# Mutating a minibinder against a heme-binding protein

The target is a heme-binding protein from Acetobacteraceae.

Target sequence: MNGQMISYLWGFLENLLKEHQASSCLEILDSVGQRLLFLTCGDILPVSLSLSGRKAYTSYVFRMPSDSVIAGLSNFGHVSLLDAPYCFLPGGDIYQPGSSSPPSLFIGLSTNRPDKDKVFVKDLVSGLADVSSDSTKGSSRNDK

Starting minibinder: SIEKEVKDVAKSKNNKDITYVADVEEDDDDETVTVTIKAYDNDDDDDGPDMMIERRATRDVVRDFLAEFSKLDDGIIRISFN

Co-folded model of the target and the binder:
């Protein structure tokens, strides 16, 4: 994760607050499930501190968006998973650097607009892909 | 030292409206450090920061982060009045 991706994420959360009045908590895990980045913006609900991490971890463990997991578990008795450290609400997602590459980032976004967390996290991941794919020469020294 | 660099950058962003508090945790013989930066509204009496970032990375990656962080606009904190 480079400085351009972090600037993008900071600006994304700032925009959520300014344009959508959505305070946010963002957790990003690396390929081994360790916290790579944790970012908060605005007056976050205390529950969002817990939910963002659980959403990211759910995406990490199941390798899919956190809200997609329950539909895939119809044959496994998903009730037994309710006590685990998961969150199956929208806001967890994965980032792949390319279509043939394994996921490299696992994302958990929790806002005070939970009905919008799915759209927000999808837009976030889409913008990460655009920043990464257009970094043919990241121009990190553009303030020369 | 990376700790001095992080704290100097945070201090340099301080102004009448916002205080930045930085911390650096180093592993024993490590390749990585953990940097935490919290931004507080100076006239806000709440119990937490208005923005916080925590990152674990190598020292070179932290220096690249500090270059980007020093350029970041604190606009989110300025709009907290609405």
């Amino acid at each position: 994760m480079n400085g351009q991706m972090i600037s993008y994420l900071w600006g994304f959360l700032e925009n959520l607050l300014k344009e959508h009045q959505a305070s946010s908590c963002l957790e990003i895990l690396d390929s081994v499930g360790q916290r790579l980045l944790f970012l908060t913006c605005g007056d976050i609900l205390p529950v969002s501190l817990s939910l963002s991490g659980r959403k990211a971890y759910t995406s990490y463990v199941f390798r899919m968006p956190s809200d997609s997991v329950i539909a895939g578990l119809s044959n496994f008795g998903h009730v037994s998973l309710l006590d685990a450290p998961y969150c199956f609400l929208p806001g967890g997602d994965i980032y792949q650097p390319g279509s043939s590459s394994p996921p490299s980032l696992f994302i958990g976004l929790s806002t005070n607009r939970p009905d919008k967390d799915k759209v927000f996290v999808k837009d976030l991941v889409s913008g990460l892909a655009d920043v990464s794919s257009d970094s043919t020469k990241g121009s990190s020294r553009n303030d020369k | 030292s990376i700790e001095k660099e992080v704290k100097d950058v945070a201090k340099s962003k301080n102004n009448k409206d916002i205080t930045y508090v930085a911390d650096v945790e180093e592993d024993d013989d490590d390749e990585t450090v953990t940097v935490t930066i919290k931004a507080y509204d100076n006239d806000d009496d709440d119990d937490g920061p208005d923005m916080m970032i925590e990152r674990r990375a190598t020292r070179d990656v932290v220096r690249d982060f500090l270059a980007e962080f020093s350029k970041l606009d604190d606009g989110i904190i300025r709009i907290s009045f609405n």

Every structure and binding effect here is a computer prediction, not a measurement.

## Round 1: M52H, I53L, E54Q, I76R

The starting binder is our baseline, and it has no reliable pose on the target, so its contacts are unknown. M52H, I53L and E54Q alter its third strand, while I76R adds charge to a loop. When they are introduced, the predicted complex is weaker. The pose stays uncertain, and no single mutation can be blamed.

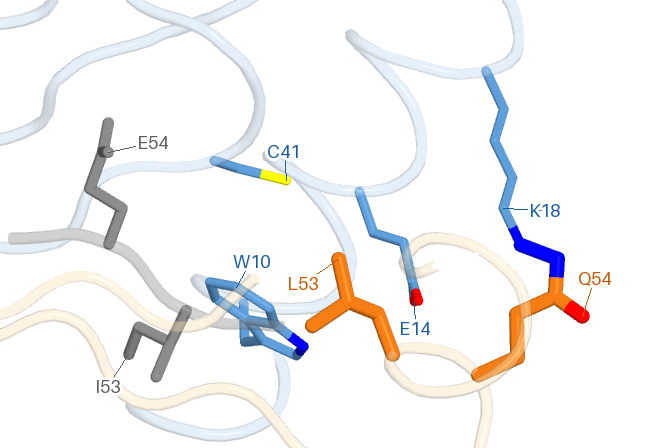
I53L and E54Q near target W10, E14, K18 and C41, with the old binder overlaid on the new pose (old side chains gray, new ones orange, target residues blue). Only one of the repeated predictions is pictured each time, with dashes for its possible hydrogen bonds; the text counts only contacts that most of the models share.

## Round 2: V9F, M51Y, M52K, I53M

V9F enlarges a side chain in the binder's first helix, and M51Y, M52K and I53M replace a hydrophobic run on the third strand. Against the target, they make for a worse predicted binder. There is no trustworthy pose to show why.

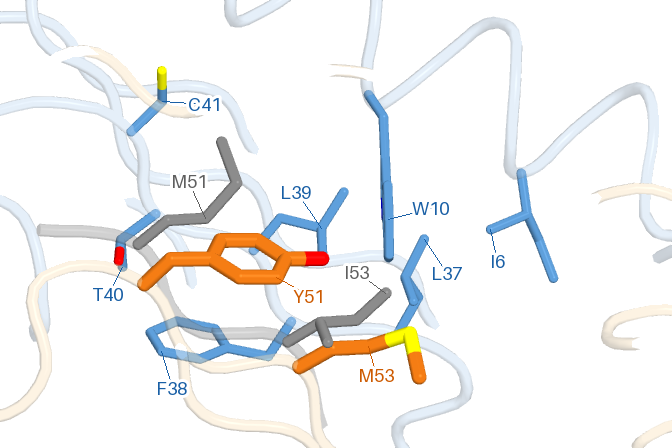
M51Y and I53M with target I6, W10 and L37 through C41.

## Round 3: M51Q, M52S, R56G, L72Y

M51Q and M52S make the third strand more polar, R56G removes one of its side chains, and L72Y adds a ring to a loop. The predicted consequence for complex formation is a loss. Glycine may loosen the strand, but its effect can't be separated from the rest.

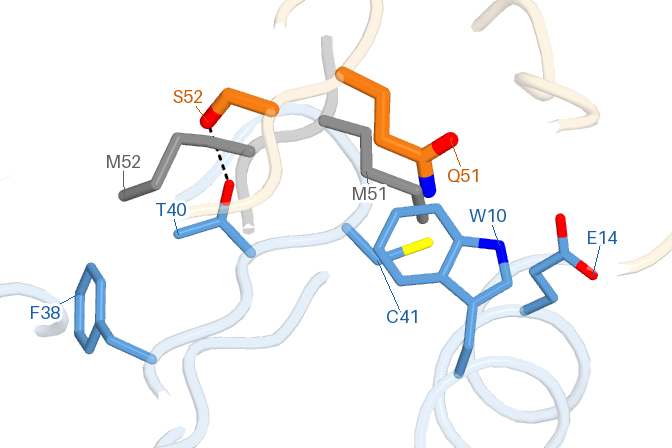
M51Q and M52S with target W10, E14, F38, T40 and C41.

## Round 4: D46I, M51K, E54G, K71I

D46I in a loop and K71I in the second helix trade charges for hydrophobes, while M51K and E54G change the third strand. Introducing them lowers the predicted affinity. The binder still has no definite position, so the cause is unclear.

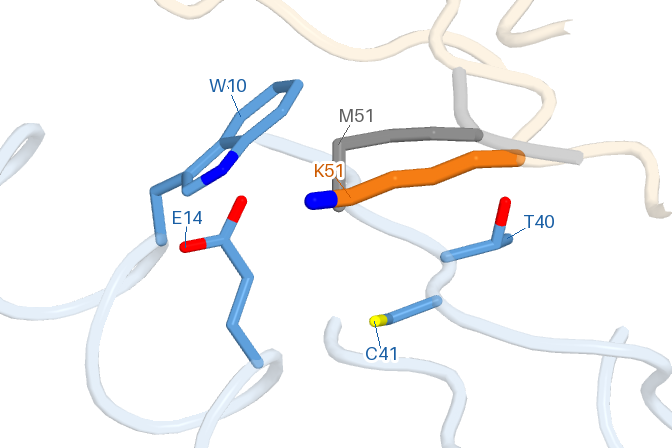
M51K with target W10, E14, T40 and C41.

## Round 5: D64E

D64E lengthens an acidic side chain in the second helix by one carbon. With it, the modelled complex is about as stable as before and still lacks a dependable pose. The baseline stays.

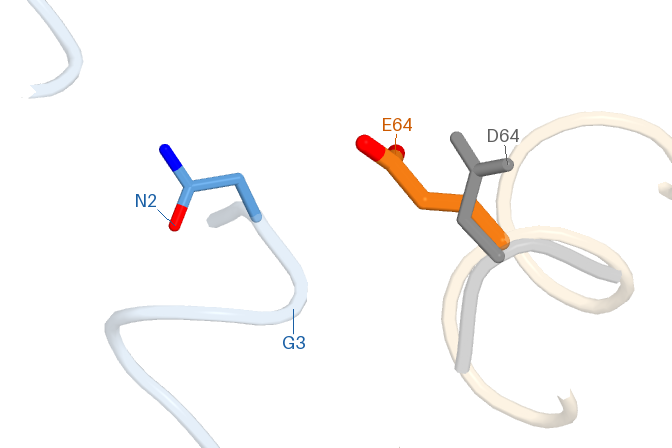
D64E with target N2 and G3.

## Round 6: I53L

I53L, now on its own, moves the branch point of a hydrophobic side chain on the third strand. It makes for an essentially unchanged predicted binder and is not kept. This suggests that round 1's loss involved the other mutations.

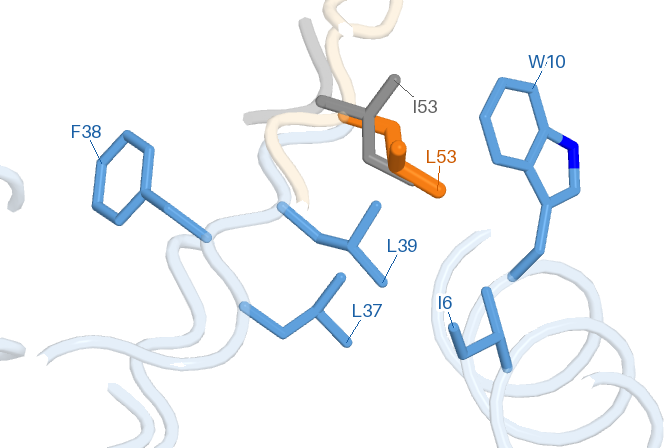
I53L with target I6, W10, L37, F38 and L39.

## Round 7: M52G

M52G strips a side chain from the third strand. The computed effect on complex formation is a loss. No contacts can be assigned, though methionine may supply something that a bare backbone cannot.

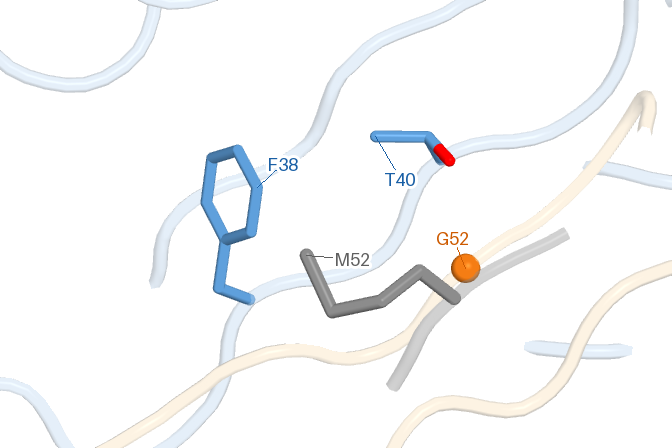
M52G with target F38 and T40.

## Round 8: I79A

I79A trims a hydrophobic loop residue near the binder's C-terminus. Introducing it leaves the predicted affinity about level and the pose unresolved. The baseline keeps isoleucine.

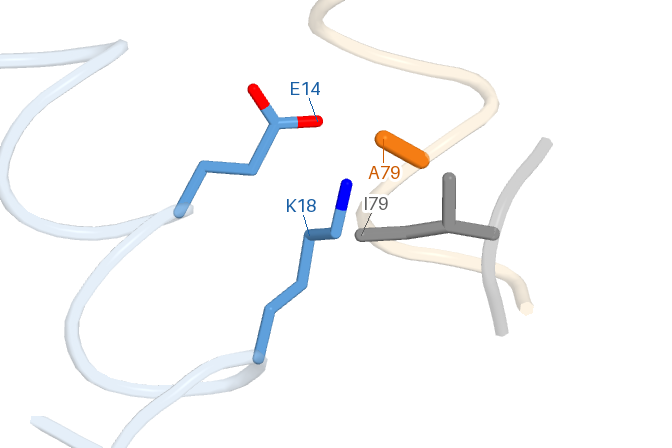
I79A near target E14 and K18, with the old binder overlaid on the new pose.

## Round 9: K71E

K71E reverses a charge in the second helix. With this mutation, the predicted complex is much the same, and the baseline stands. The sign of this charge seems to matter little in a binder that has yet to settle on the target.

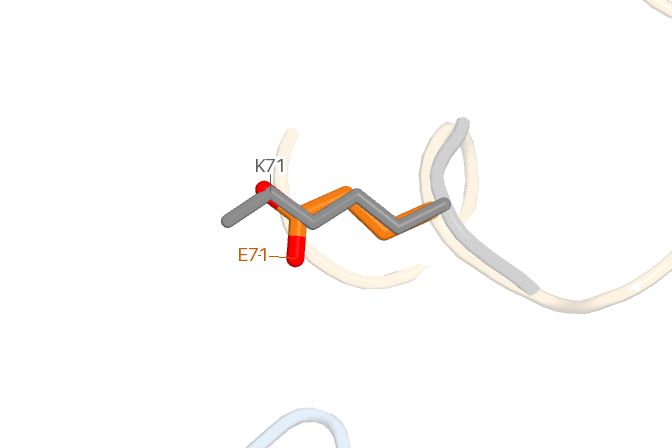
K71E, with the old binder overlaid on the new pose and no target residue close enough to draw.

## Round 10: M52L

M52L replaces the strand's methionine with a branched hydrophobe. It makes for a worse predicted binder, again without a firm pose. Since glycine also loses here, methionine's length and flexibility may count for more than hydrophobicity alone.

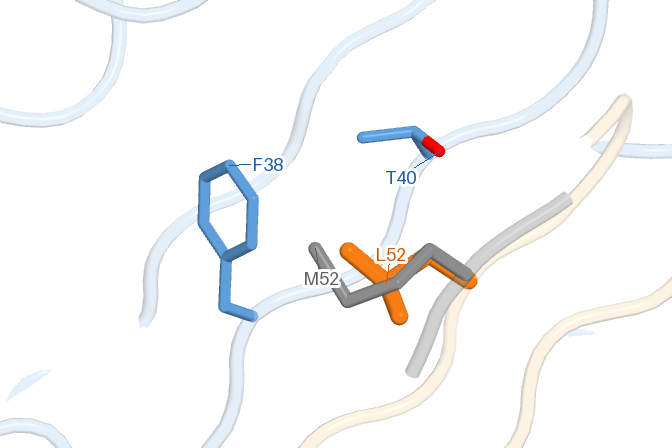
M52L with target F38 and T40.

## Round 11: R55K

R55K keeps a long, positively charged side chain on the third strand but changes its tip. The predicted consequence is a loss of binding. Neither version docks reliably, so contacts offer no explanation.

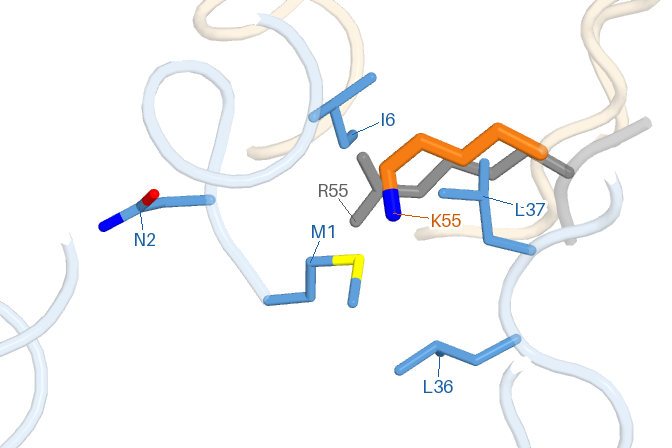
R55K with target M1, N2, I6, L36 and L37.

## Round 12: E54Y

E54Y exchanges an acid on the third strand for an aromatic ring. Introducing it lowers the computed affinity. The lost charge or the added bulk could be responsible, but the pose is too uncertain to tell.

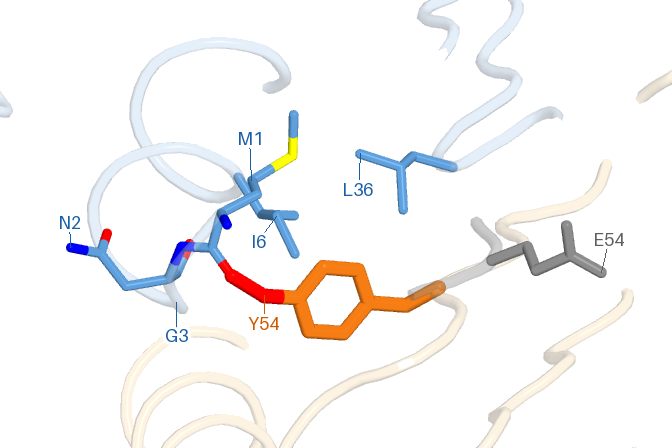
E54Y near target M1, N2, G3, I6 and L36, with the old binder overlaid on the new pose.

## Round 13: M51Q, I53V, E54I, R56L

On the third strand, M51Q adds polarity, I53V shortens a hydrophobe, and E54I and R56L remove charges. When they are introduced, the predicted complex is weaker. No clear pose emerges, and the starting sequence remains the baseline.

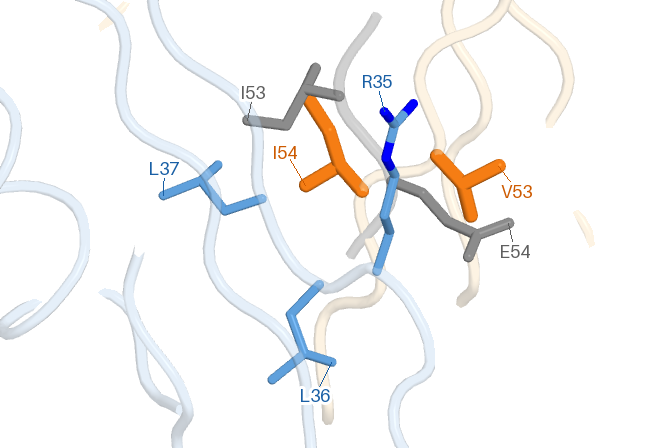
E54I and I53V near target R35, L36 and L37, with the old binder overlaid on the new pose.

## Round 14: F81K

F81K replaces an aromatic loop residue, next to last in the chain, with a charged one. Against the target, it makes for a better predicted binder and becomes the baseline.

The model now settles on a pose, with the binder's third strand running alongside a target strand. Yet K81 makes no lasting contact with the target, so the benefit is probably indirect. Removing the phenylalanine may discourage competing arrangements.

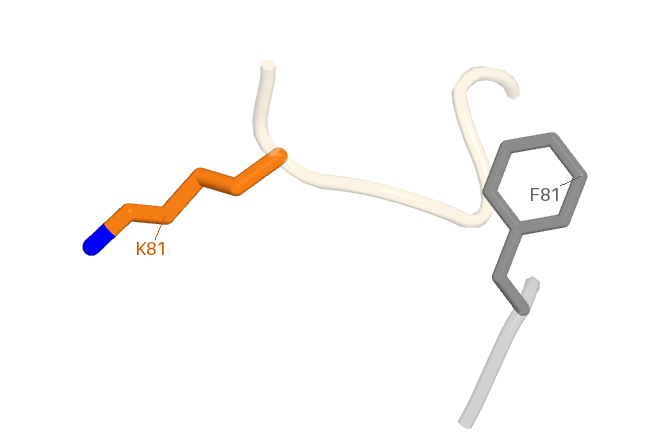
F81K, with the old binder overlaid on the new pose and no target residue close enough to draw.

## Round 15: F69V

F69V shrinks a residue in the second helix that rests against target W10. The predicted consequence for complex formation is a loss, and the pose becomes unreliable again. Valine is probably too short to cover the tryptophan's broad ring, and it is also less suited to a helix. F69 stays.

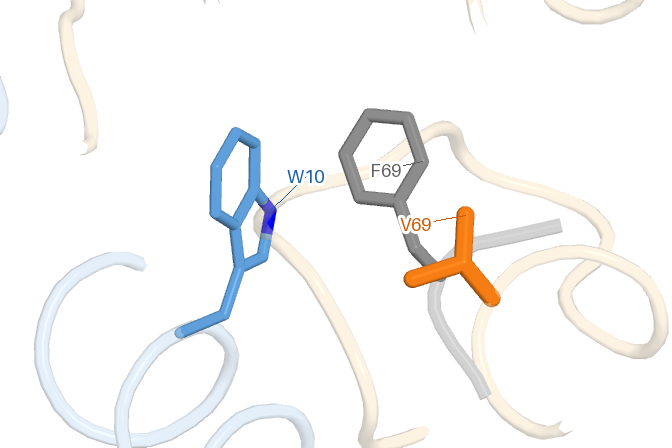
F69V near target W10, with the variant overlaid on the earlier design's pose.

## Round 16: D50Y, M51T, E54I, F65G

D50Y and E54I change residues whose backbones hydrogen-bond to target G42 and F38, respectively, and E54 also forms a salt bridge with target R35. M51T shortens a side chain nestled among target W10, E14, L39 and C41. F65G removes a helix residue's ring from target I6.

Introducing this set sharply lowers the predicted affinity, and the defined pose is lost. Giving up hydrophobic packing and a salt bridge while putting glycine into a helix could all contribute, but none is tested alone.

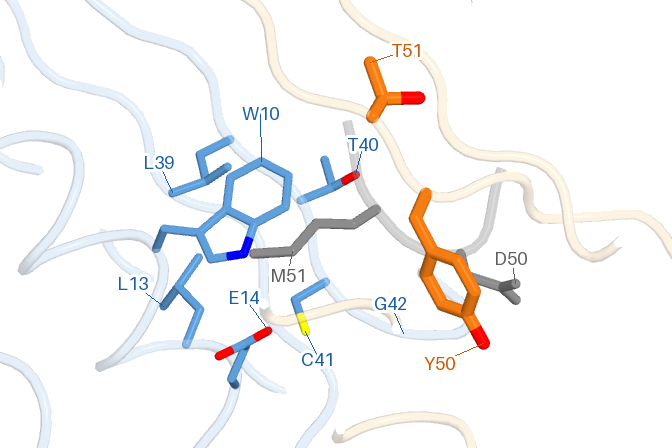
M51T and D50Y near target W10, L13, E14 and L39 through G42, with the variant overlaid on the earlier design's pose.

## Round 17: R55V

R55V alters a third-strand residue that lies against target I6 and L37 and hydrogen-bonds to the backbone of target M1 and L36. When it is introduced, the predicted complex is much tighter, giving a new baseline.

V55 gives up those hydrogen bonds but still sits against target I6 and L37. Elsewhere, binder A39, V61 and F65 gain contacts with target W10, N2 and G3, respectively, while binder E68 leaves target G3. This hydrophobic spot probably prefers a compact, strand-friendly side chain that lets the surfaces close up. Lysine, tried in round 11, shares arginine's long reach and charge and would offer no such relief.

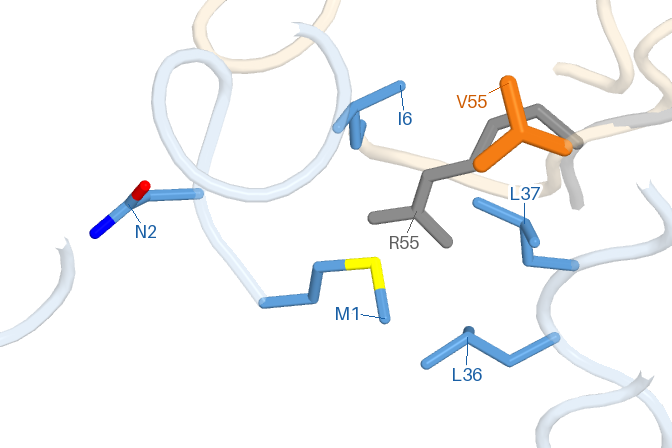
R55V with target M1, N2, I6, L36 and L37.

## Round 18: I53L, D64E, L72M, I77T

I53L reshapes a side chain touching target W10, L37 and L39, and D64E extends one that only grazes target G3. In the loop, L72M changes a residue lying on target W10, while I77T changes one with no persistent target contact. Together they make for a better predicted binder, and all are carried forward.

L53 and M72 keep their predecessors' partners, and T77 still makes no stable contact. E64 now hydrogen-bonds to the backbone of target G3, and binder I37 joins the packing on target W10. Longer reach and a snugger fit around the tryptophan may both help. However, I53L and D64E each did little alone in the starting binder, so the credit belongs to the set.

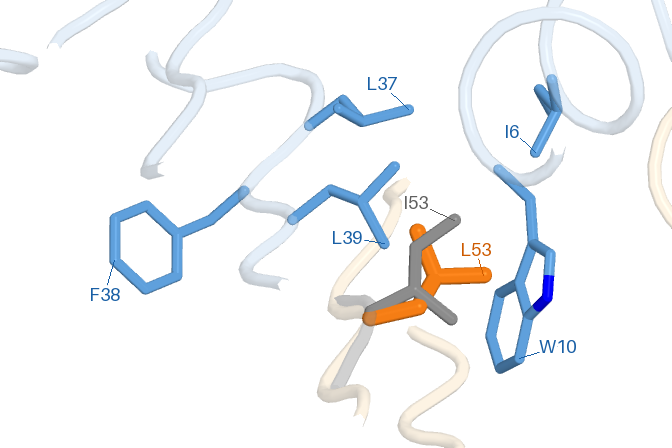
I53L with target I6, W10, L37, F38 and L39.

## Round 19: D50S

D50S removes the charge from a third-strand residue whose backbone hydrogen-bonds to target G42. The predicted effect on complex formation is negligible, so the baseline keeps D50.

S50 retains that bond, which probably explains the tolerance, since it needs no particular side chain. Binder M72 picks up target S7, while binder G75 and I76 lose their backbone hydrogen bonds to target E14.

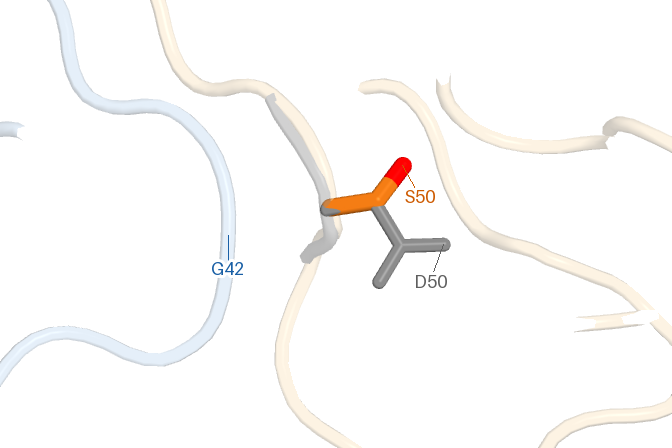
D50S with target G42.

## The best design and what the target wants

The best design comes from round 18 and carries I53L, R55V, D64E, L72M, I77T and F81K. It is predicted to bind far better than the start, with a confidently modelled interface.

Final sequence: SIEKEVKDVAKSKNNKDITYVADVEEDDDDETVTVTIKAYDNDDDDDGPDMMLEVRATRDVVREFLAEFSKMDDGITRISKN

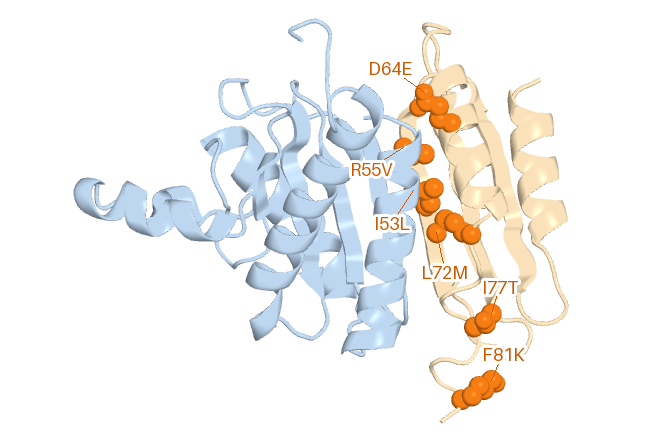
The final complex, with the target pale blue, the binder pale orange and side chains that differ from the start shown as orange spheres.

The predictions favor a binder that extends the target's sheet. Binder D50, M52, E54 and R56 pair through their backbones with target G42, T40, F38 and L36, respectively. Serine also serves at 50. Methionine is the preferred residue tried at 52, where it lies on target F38, and R56 adds a salt bridge to target D30.

The strand's other face should be hydrophobic. Binder M51 and L53 meet target W10, and a compact valine at 55 fits against target I6 and L37, the largest predicted gain of any mutation. Binder Y20, I37, A39, F69 and M72 also gather around target W10, with a large ring favored at 69.

Around this core, binder F65 covers target G3, I6 and S7, and E64 reaches the backbone of target G3. The binder's closing loop hydrogen-bonds to target E14, and its I79 rests on target L17 and K18. Away from the interface, lysine is favored over phenylalanine at binder position 81.

The predictions argue against a long, charged side chain at binder position 55, valine at 69, glycine or leucine at 52, and tyrosine at 54, though the evidence at 52 and 54 comes from designs without a reliable pose. They also discourage rewriting several third-strand residues at once, which weakens predicted binding every time it is tried.